Nanobody substitutions against a Bacillota GNAT family acetyltransferase

The target is a GNAT family acetyltransferase from Bacillota, possibly a single domain of the full protein.

Target sequence: MKILKIKALDQETENKLLVIWESSVRATHNFLSDPEINNIKKYVPHALRRVSHLIVAYDENEPVAFMGINDRKLEMLFVDANQRGNGIGKALITYGIHNLDINELAVNEQNPGARGFMNIWDLKQ

Starting nanobody (VHH) sequence: QVQLVESGGGLVRPGGSLRLSCAASGSITGFDVMGWYRQAPGKQRELVARITIGGSTNYADSVKGRFTISRDNAKNAVYLQMNSLKPEDTAVYYCNAENLTLSGMEYWGQGTQVTVSS

The site includes the target's helical residues W21, E36, I40, Y43 and V44, and a loop carrying H29, F31 and L32. Numbering is sequential along each chain, with no antibody scheme applied. All structures and outcomes here are computed, and none is confirmed by experiment. Each design modifies the baseline, the best sequence so far.

Design 1. Following T to F at position 52 in CDR2, the complex shows greatly impaired predicted binding. The threonine lies against target F31, L32 and E36 and hydrogen-bonds to E36. Phenylalanine cannot make that bond, a plausible cause, though the variant cannot be placed reliably enough to read its contacts.

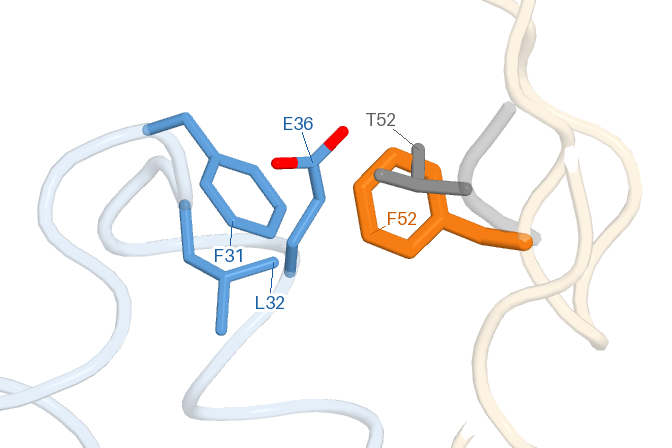
T to F at position 52 near target F31, L32 and E36, with the old side chain gray, the new one orange and target residues blue. Throughout, dashed lines are the polar contacts of just the one model drawn; the text follows the consensus of the predictions, so the two can differ.

Design 2. The substitution is T to W at position 101 in CDR3, and predicted affinity worsens sharply. Threonine rests on target Y43 and V44, whereas tryptophan meets Y43 and A47 in a shifted pose. The indole is probably too large for this spot on the helix.

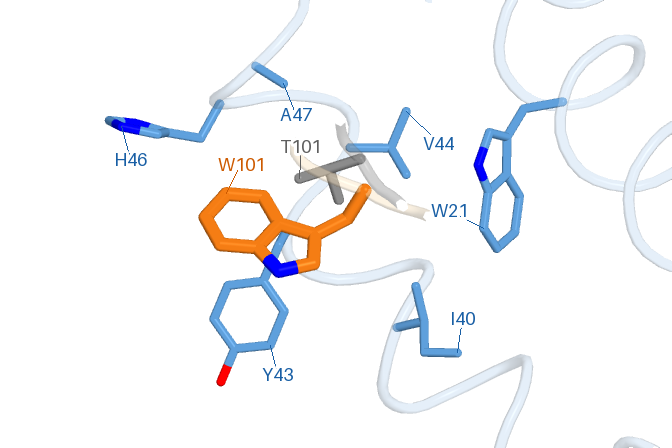
T to W at position 101, with target Y43, V44 and A47.

Design 3. Against the baseline, L to F at position 100 in CDR3 is far inferior in modelled binding. Leucine fits against target H29 and I40, while its backbone hydrogen-bonds to W21. A rigid ring may not fit there, but the variant's placement is too uncertain to tell.

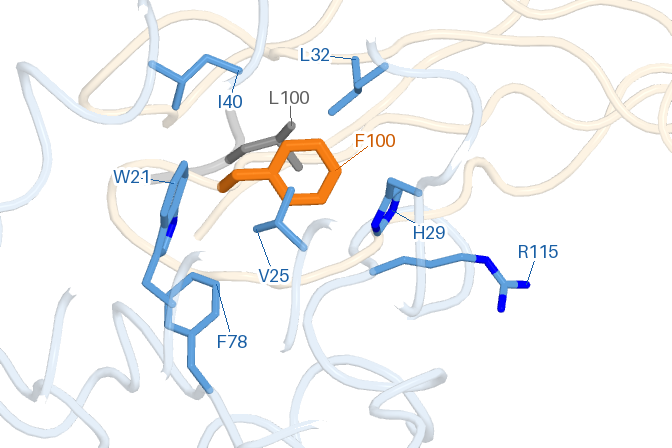
L to F at position 100, with target W21, H29 and I40.

Design 4. Following E to T at position 98 in CDR3, predicted binding is impaired. Glutamate both contacts and hydrogen-bonds to target H29. Threonine only grazes it and the pose moves, suggesting that the shorter side chain cannot reach the imidazole properly.

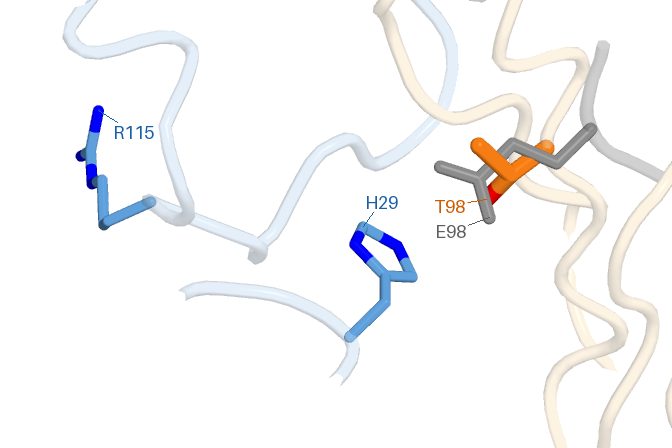
E to T at position 98, with target H29 and R115.

Design 5. The substitution is T to V at position 101, and predicted affinity improves. Valine keeps the contacts with target Y43 and V44, and the backbone of binder L4 gains a hydrogen bond to target Q110. Replacing a hydroxyl with a methyl at similar size probably suits this nonpolar patch. The baseline now carries V101.

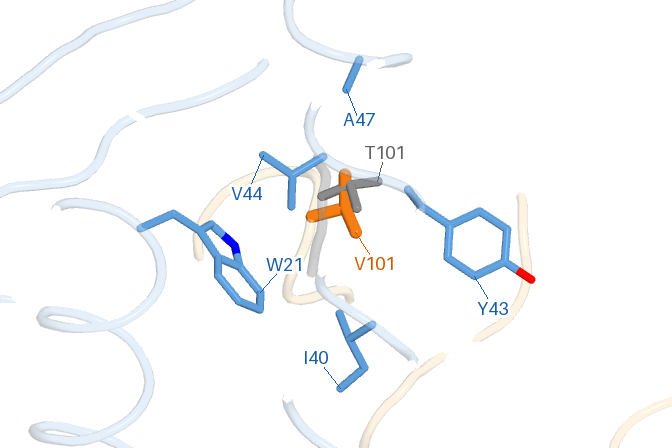
T to V at position 101, with target I40, Y43 and V44.

Design 6. Compared with the baseline, D to I at position 32 in CDR1 is far inferior in computed binding. Both side chains contact target I40, and binder L4 loses its bond to target Q110. A hydrophobic residue seems a natural partner for I40, so the local contacts leave this large drop unexplained.

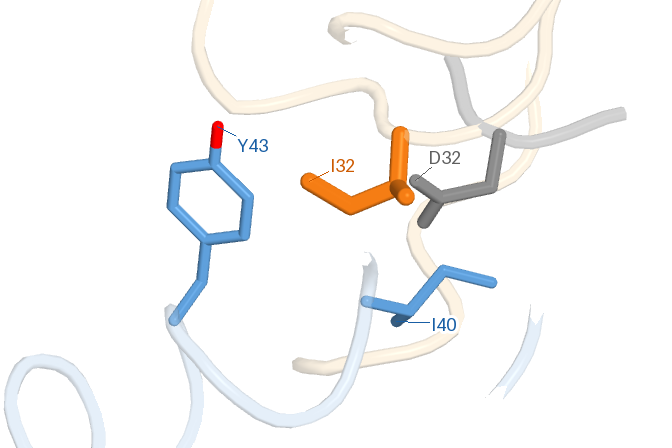
D to I at position 32, with target I40 and Y43.

Design 7. Following E to V at position 106 in CDR3, predicted binding is essentially unchanged. Glutamate brushes target V107, and valine brushes A106, V107 and N108, so the position appears peripheral. Binder Q3 and L4 lose their contacts with target Q110 at no evident cost. The baseline keeps E106.

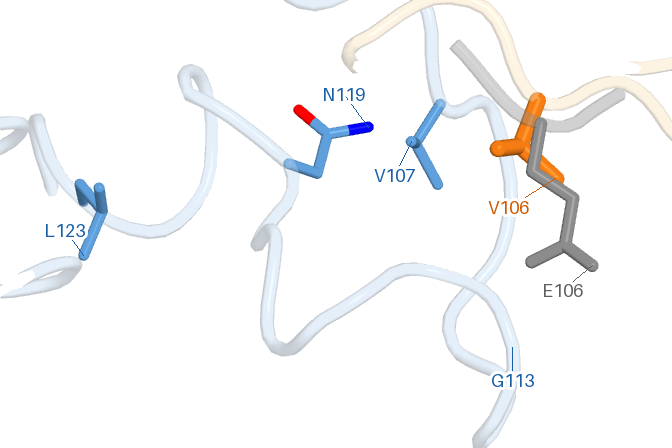
E to V at position 106, with target V107, G113, N119 and L123.

Design 8. The substitution is E to M at position 98, and predicted affinity falls steeply. Methionine gives up target H29 for F31. The pose shifts, binder V33 and T52 come off F31, and binder Q3 leaves target Q110. Together with the threonine result, this suggests that H29 needs a polar partner as well as one with enough reach.

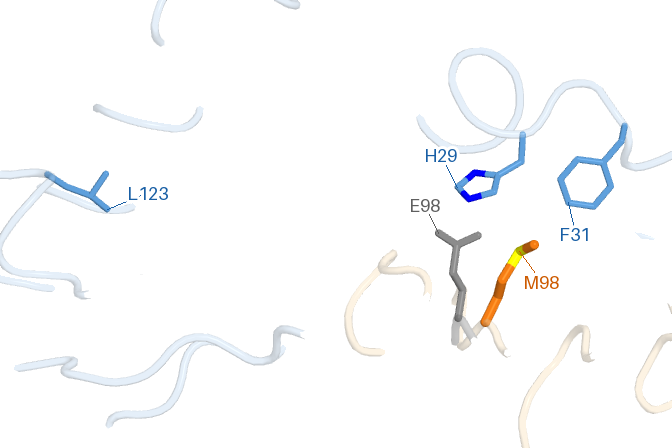
E to M at position 98, with target H29 and F31.

Design 9. Set against the baseline, D to L at position 32 is far inferior in modelled binding. Leucine still meets target I40, but the pose changes and binder Q3 loses target Q110. Both aliphatic replacements fare badly, so aspartate may help shape CDR1 in a way these contacts do not show.

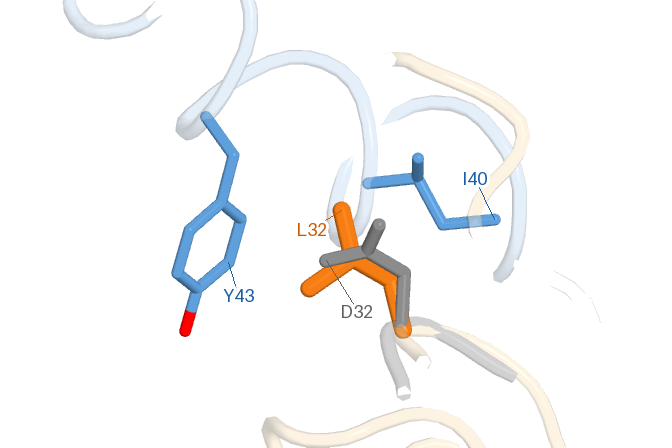
D to L at position 32 near target I40 and Y43, with the old binder laid onto the new pose.

Design 10. Following T to R at position 52, predicted binding is about the same. Arginine retains the contacts with target F31, L32 and E36, trades the E36 hydrogen bond for a salt bridge, and hydrogen-bonds to the F31 backbone. A large residue is therefore tolerated here, perhaps because this one is flexible and still pairs with E36. The baseline keeps T52.

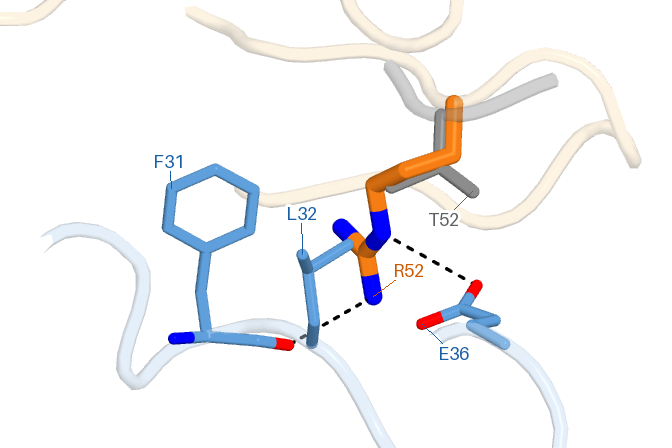
T to R at position 52, with target F31, L32 and E36.

Design 11. The substitutions are N to D at position 58 in CDR2 and G to F at position 104 in CDR3, and predicted affinity improves. Binder D58 settles against target F31, which asparagine only skims. Where glycine scarcely reaches target I120, phenylalanine contacts I120 and the strand from L74 to L77, with a backbone-to-backbone hydrogen bond to E75. In the shifted pose, binder R50 bonds to the target T28 backbone, while binder L4 loses target Q110. Either substitution could be responsible, and both enter the baseline.

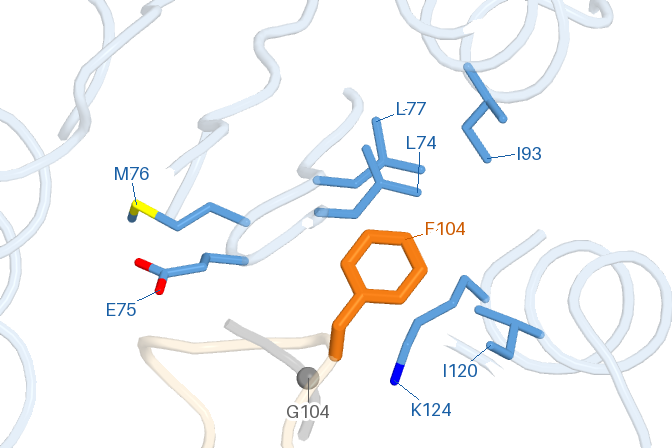
G to F at position 104 near target L74, E75, M76, L77 and I120, with the old binder laid onto the new pose.

Design 12. The variant with L to A at position 100 and F to Y at position 104 is far inferior to the baseline in computed binding. Alanine keeps the backbone bond to target W21 and the I40 contact but loses H29. Tyrosine contacts target L74, L77 and I93, leaving E75, M76 and I120, and binder R50 loses its bond to target T28. A cavity at 100 or an awkward hydroxyl at 104 could each contribute.

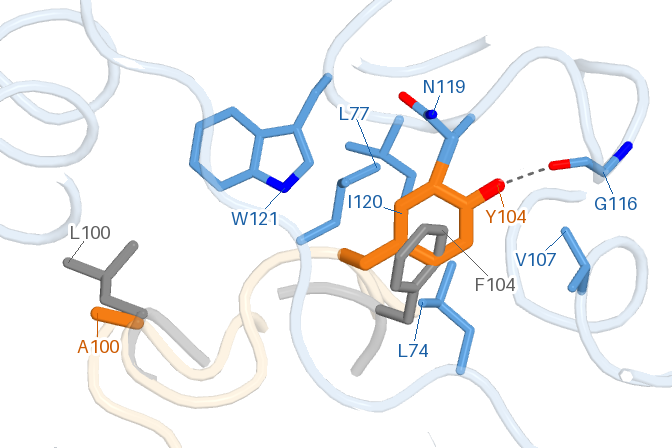
F to Y at position 104 and L to A at position 100, with target L74, L77 and I120.

Design 13. Following T to S at position 52, predicted binding improves. Serine keeps the hydrogen bond to target E36 but sheds threonine's packing against F31, L32 and E36. Binder R50 gains contact with target H29, and binder S56 with F31. The polar link seems to matter more than the packing, and removing the methyl may let CDR2 settle closer. The baseline takes S52.

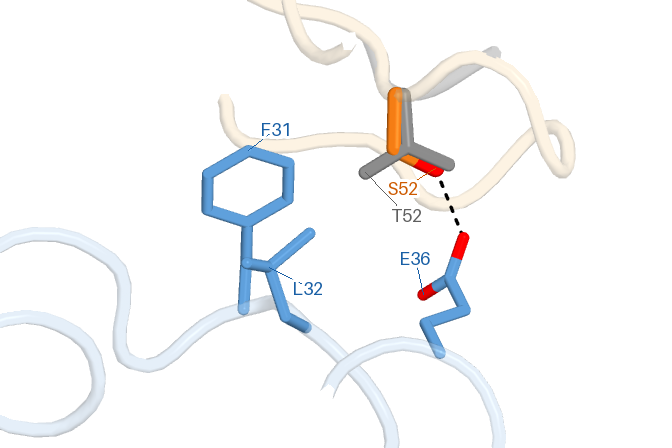
T to S at position 52, with target F31, L32 and E36.

Design 14. The substitutions are S to D at position 52 and S to P at position 103 in CDR3, and predicted affinity worsens greatly. Aspartate touches target L32 but replaces the E36 bond with a nearby like charge. Proline, which lacks a hydroxyl and a backbone NH, keeps contact with target F78 but loses serine's hydrogen bonds to K124 and the E75 and L77 backbones. The pose shifts, binder S56 leaves target F31 and E36, and binder R50 leaves H29. Either substitution could explain the drop.

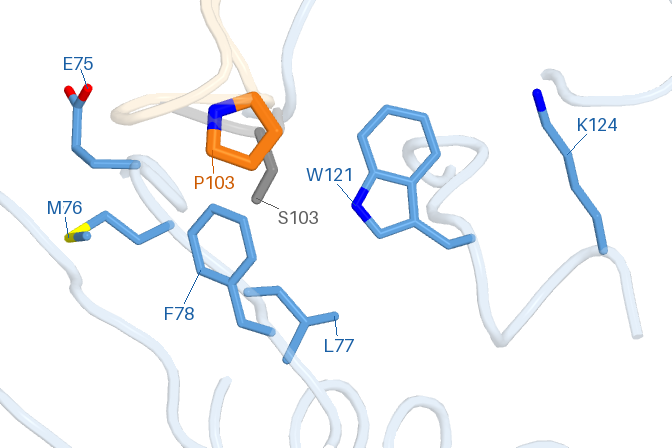
S to P at position 103, with target E75, L77, F78 and K124.

Design 15. Against the baseline, L to F at position 102 in CDR3 is indistinguishable in modelled binding. Leucine lightly touches target A47, E75 and M76, while phenylalanine rests on A47. The position apparently has room for a ring but gains little from it, and L102 stays.

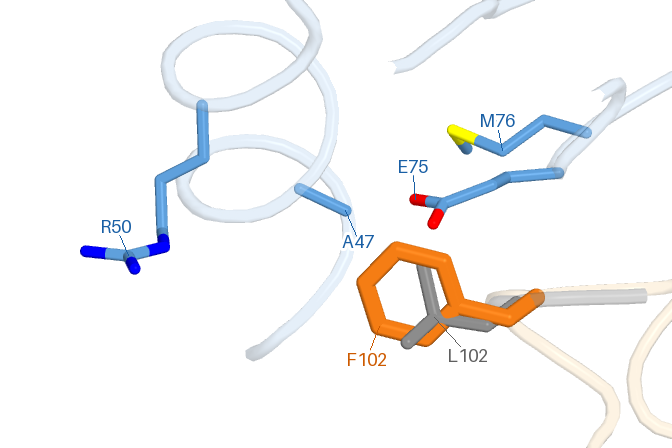
L to F at position 102, with target A47, E75 and M76.

Design 16. Following E to F at position 98 and S to P at position 103, predicted binding is severely impaired. Phenylalanine contacts target H29 without a hydrogen bond. Proline lies against target M76 and F78, again without serine's bonds. As the pose moves, binder M105 meets target E75 and binder R50 leaves H29. Both substitutions remove polar anchors, and their effects cannot be separated.

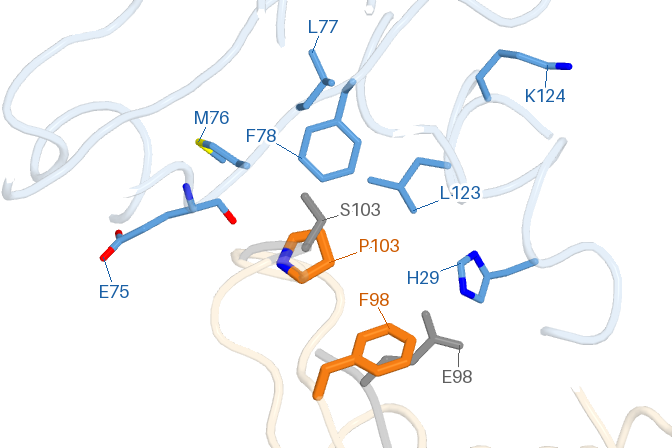
S to P at position 103 and E to F at position 98, with target H29, E75, M76 and F78.

Design 17. The substitution is F to D at position 104, and predicted affinity is roughly maintained. Aspartate gives up the ring's broad packing and the backbone bond to target E75, instead touching K73 and E75 and forming a salt bridge with K73. Binder S103 moves from target F78 to M76, and binder R50 and S56 lose their contacts with H29 and F31, respectively. The salt bridge may compensate, so a ring is not essential here. The baseline keeps F104.

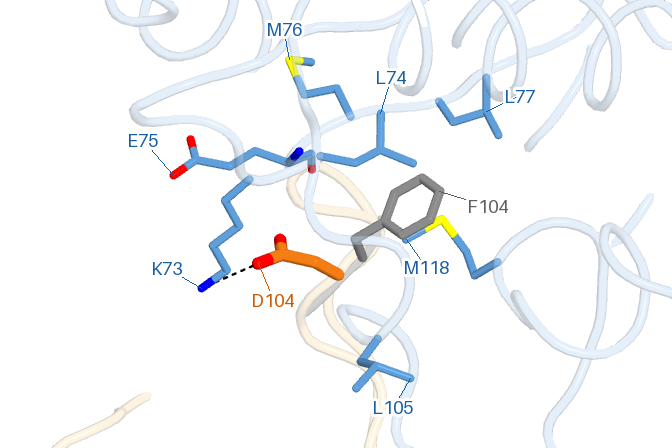
F to D at position 104, with target K73, L74, E75 and L77.

The best sequence is design 13, carrying S52, D58, V101 and F104. It has a confidently modelled interface and far better predicted binding than the start.

Final sequence: QVQLVESGGGLVRPGGSLRLSCAASGSITGFDVMGWYRQAPGKQRELVARISIGGSTDYADSVKGRFTISRDNAKNAVYLQMNSLKPEDTAVYYCNAENLVLSFMEYWGQGTQVTVSS

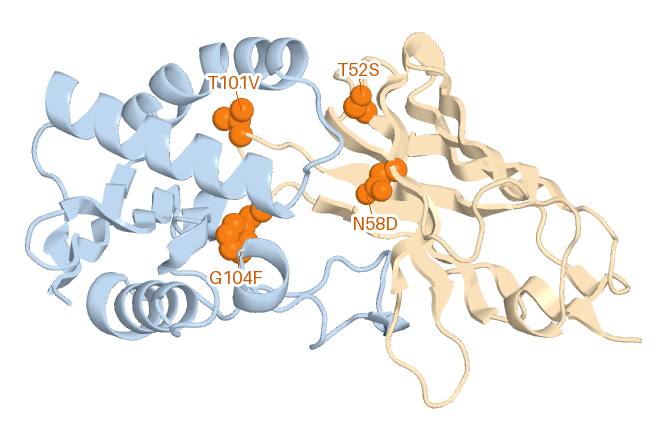
The whole final complex, with the target pale blue, the binder pale orange and side chains that differ from the start as orange spheres.

For this target, the predictions favor glutamate at binder position 98 to hydrogen-bond with target H29, leucine at 100 against H29 and I40, and a compact nonpolar residue at 101 against Y43 and V44. Position 52 needs a hydrogen-bond donor for target E36, with serine the best tried. Aspartate is favored at 32, for reasons that remain unclear. Binder V33, R50, S56 and D58 surround target F31, while S103 bonds to the strand at E75 and L77, although none of these is tested alone. Position 104 accepts either a ring against that strand or an acid paired with target K73, and positions 102 and 106 tolerate the changes tried.

The predictions argue against aromatic bulk at 52, 100 and 101, aliphatic residues at 32, and any loss of the hydrogen bond from 98. Aspartate at 52, alanine at 100, proline at 103 and tyrosine at 104 also warrant caution, though each appears only alongside another substitution.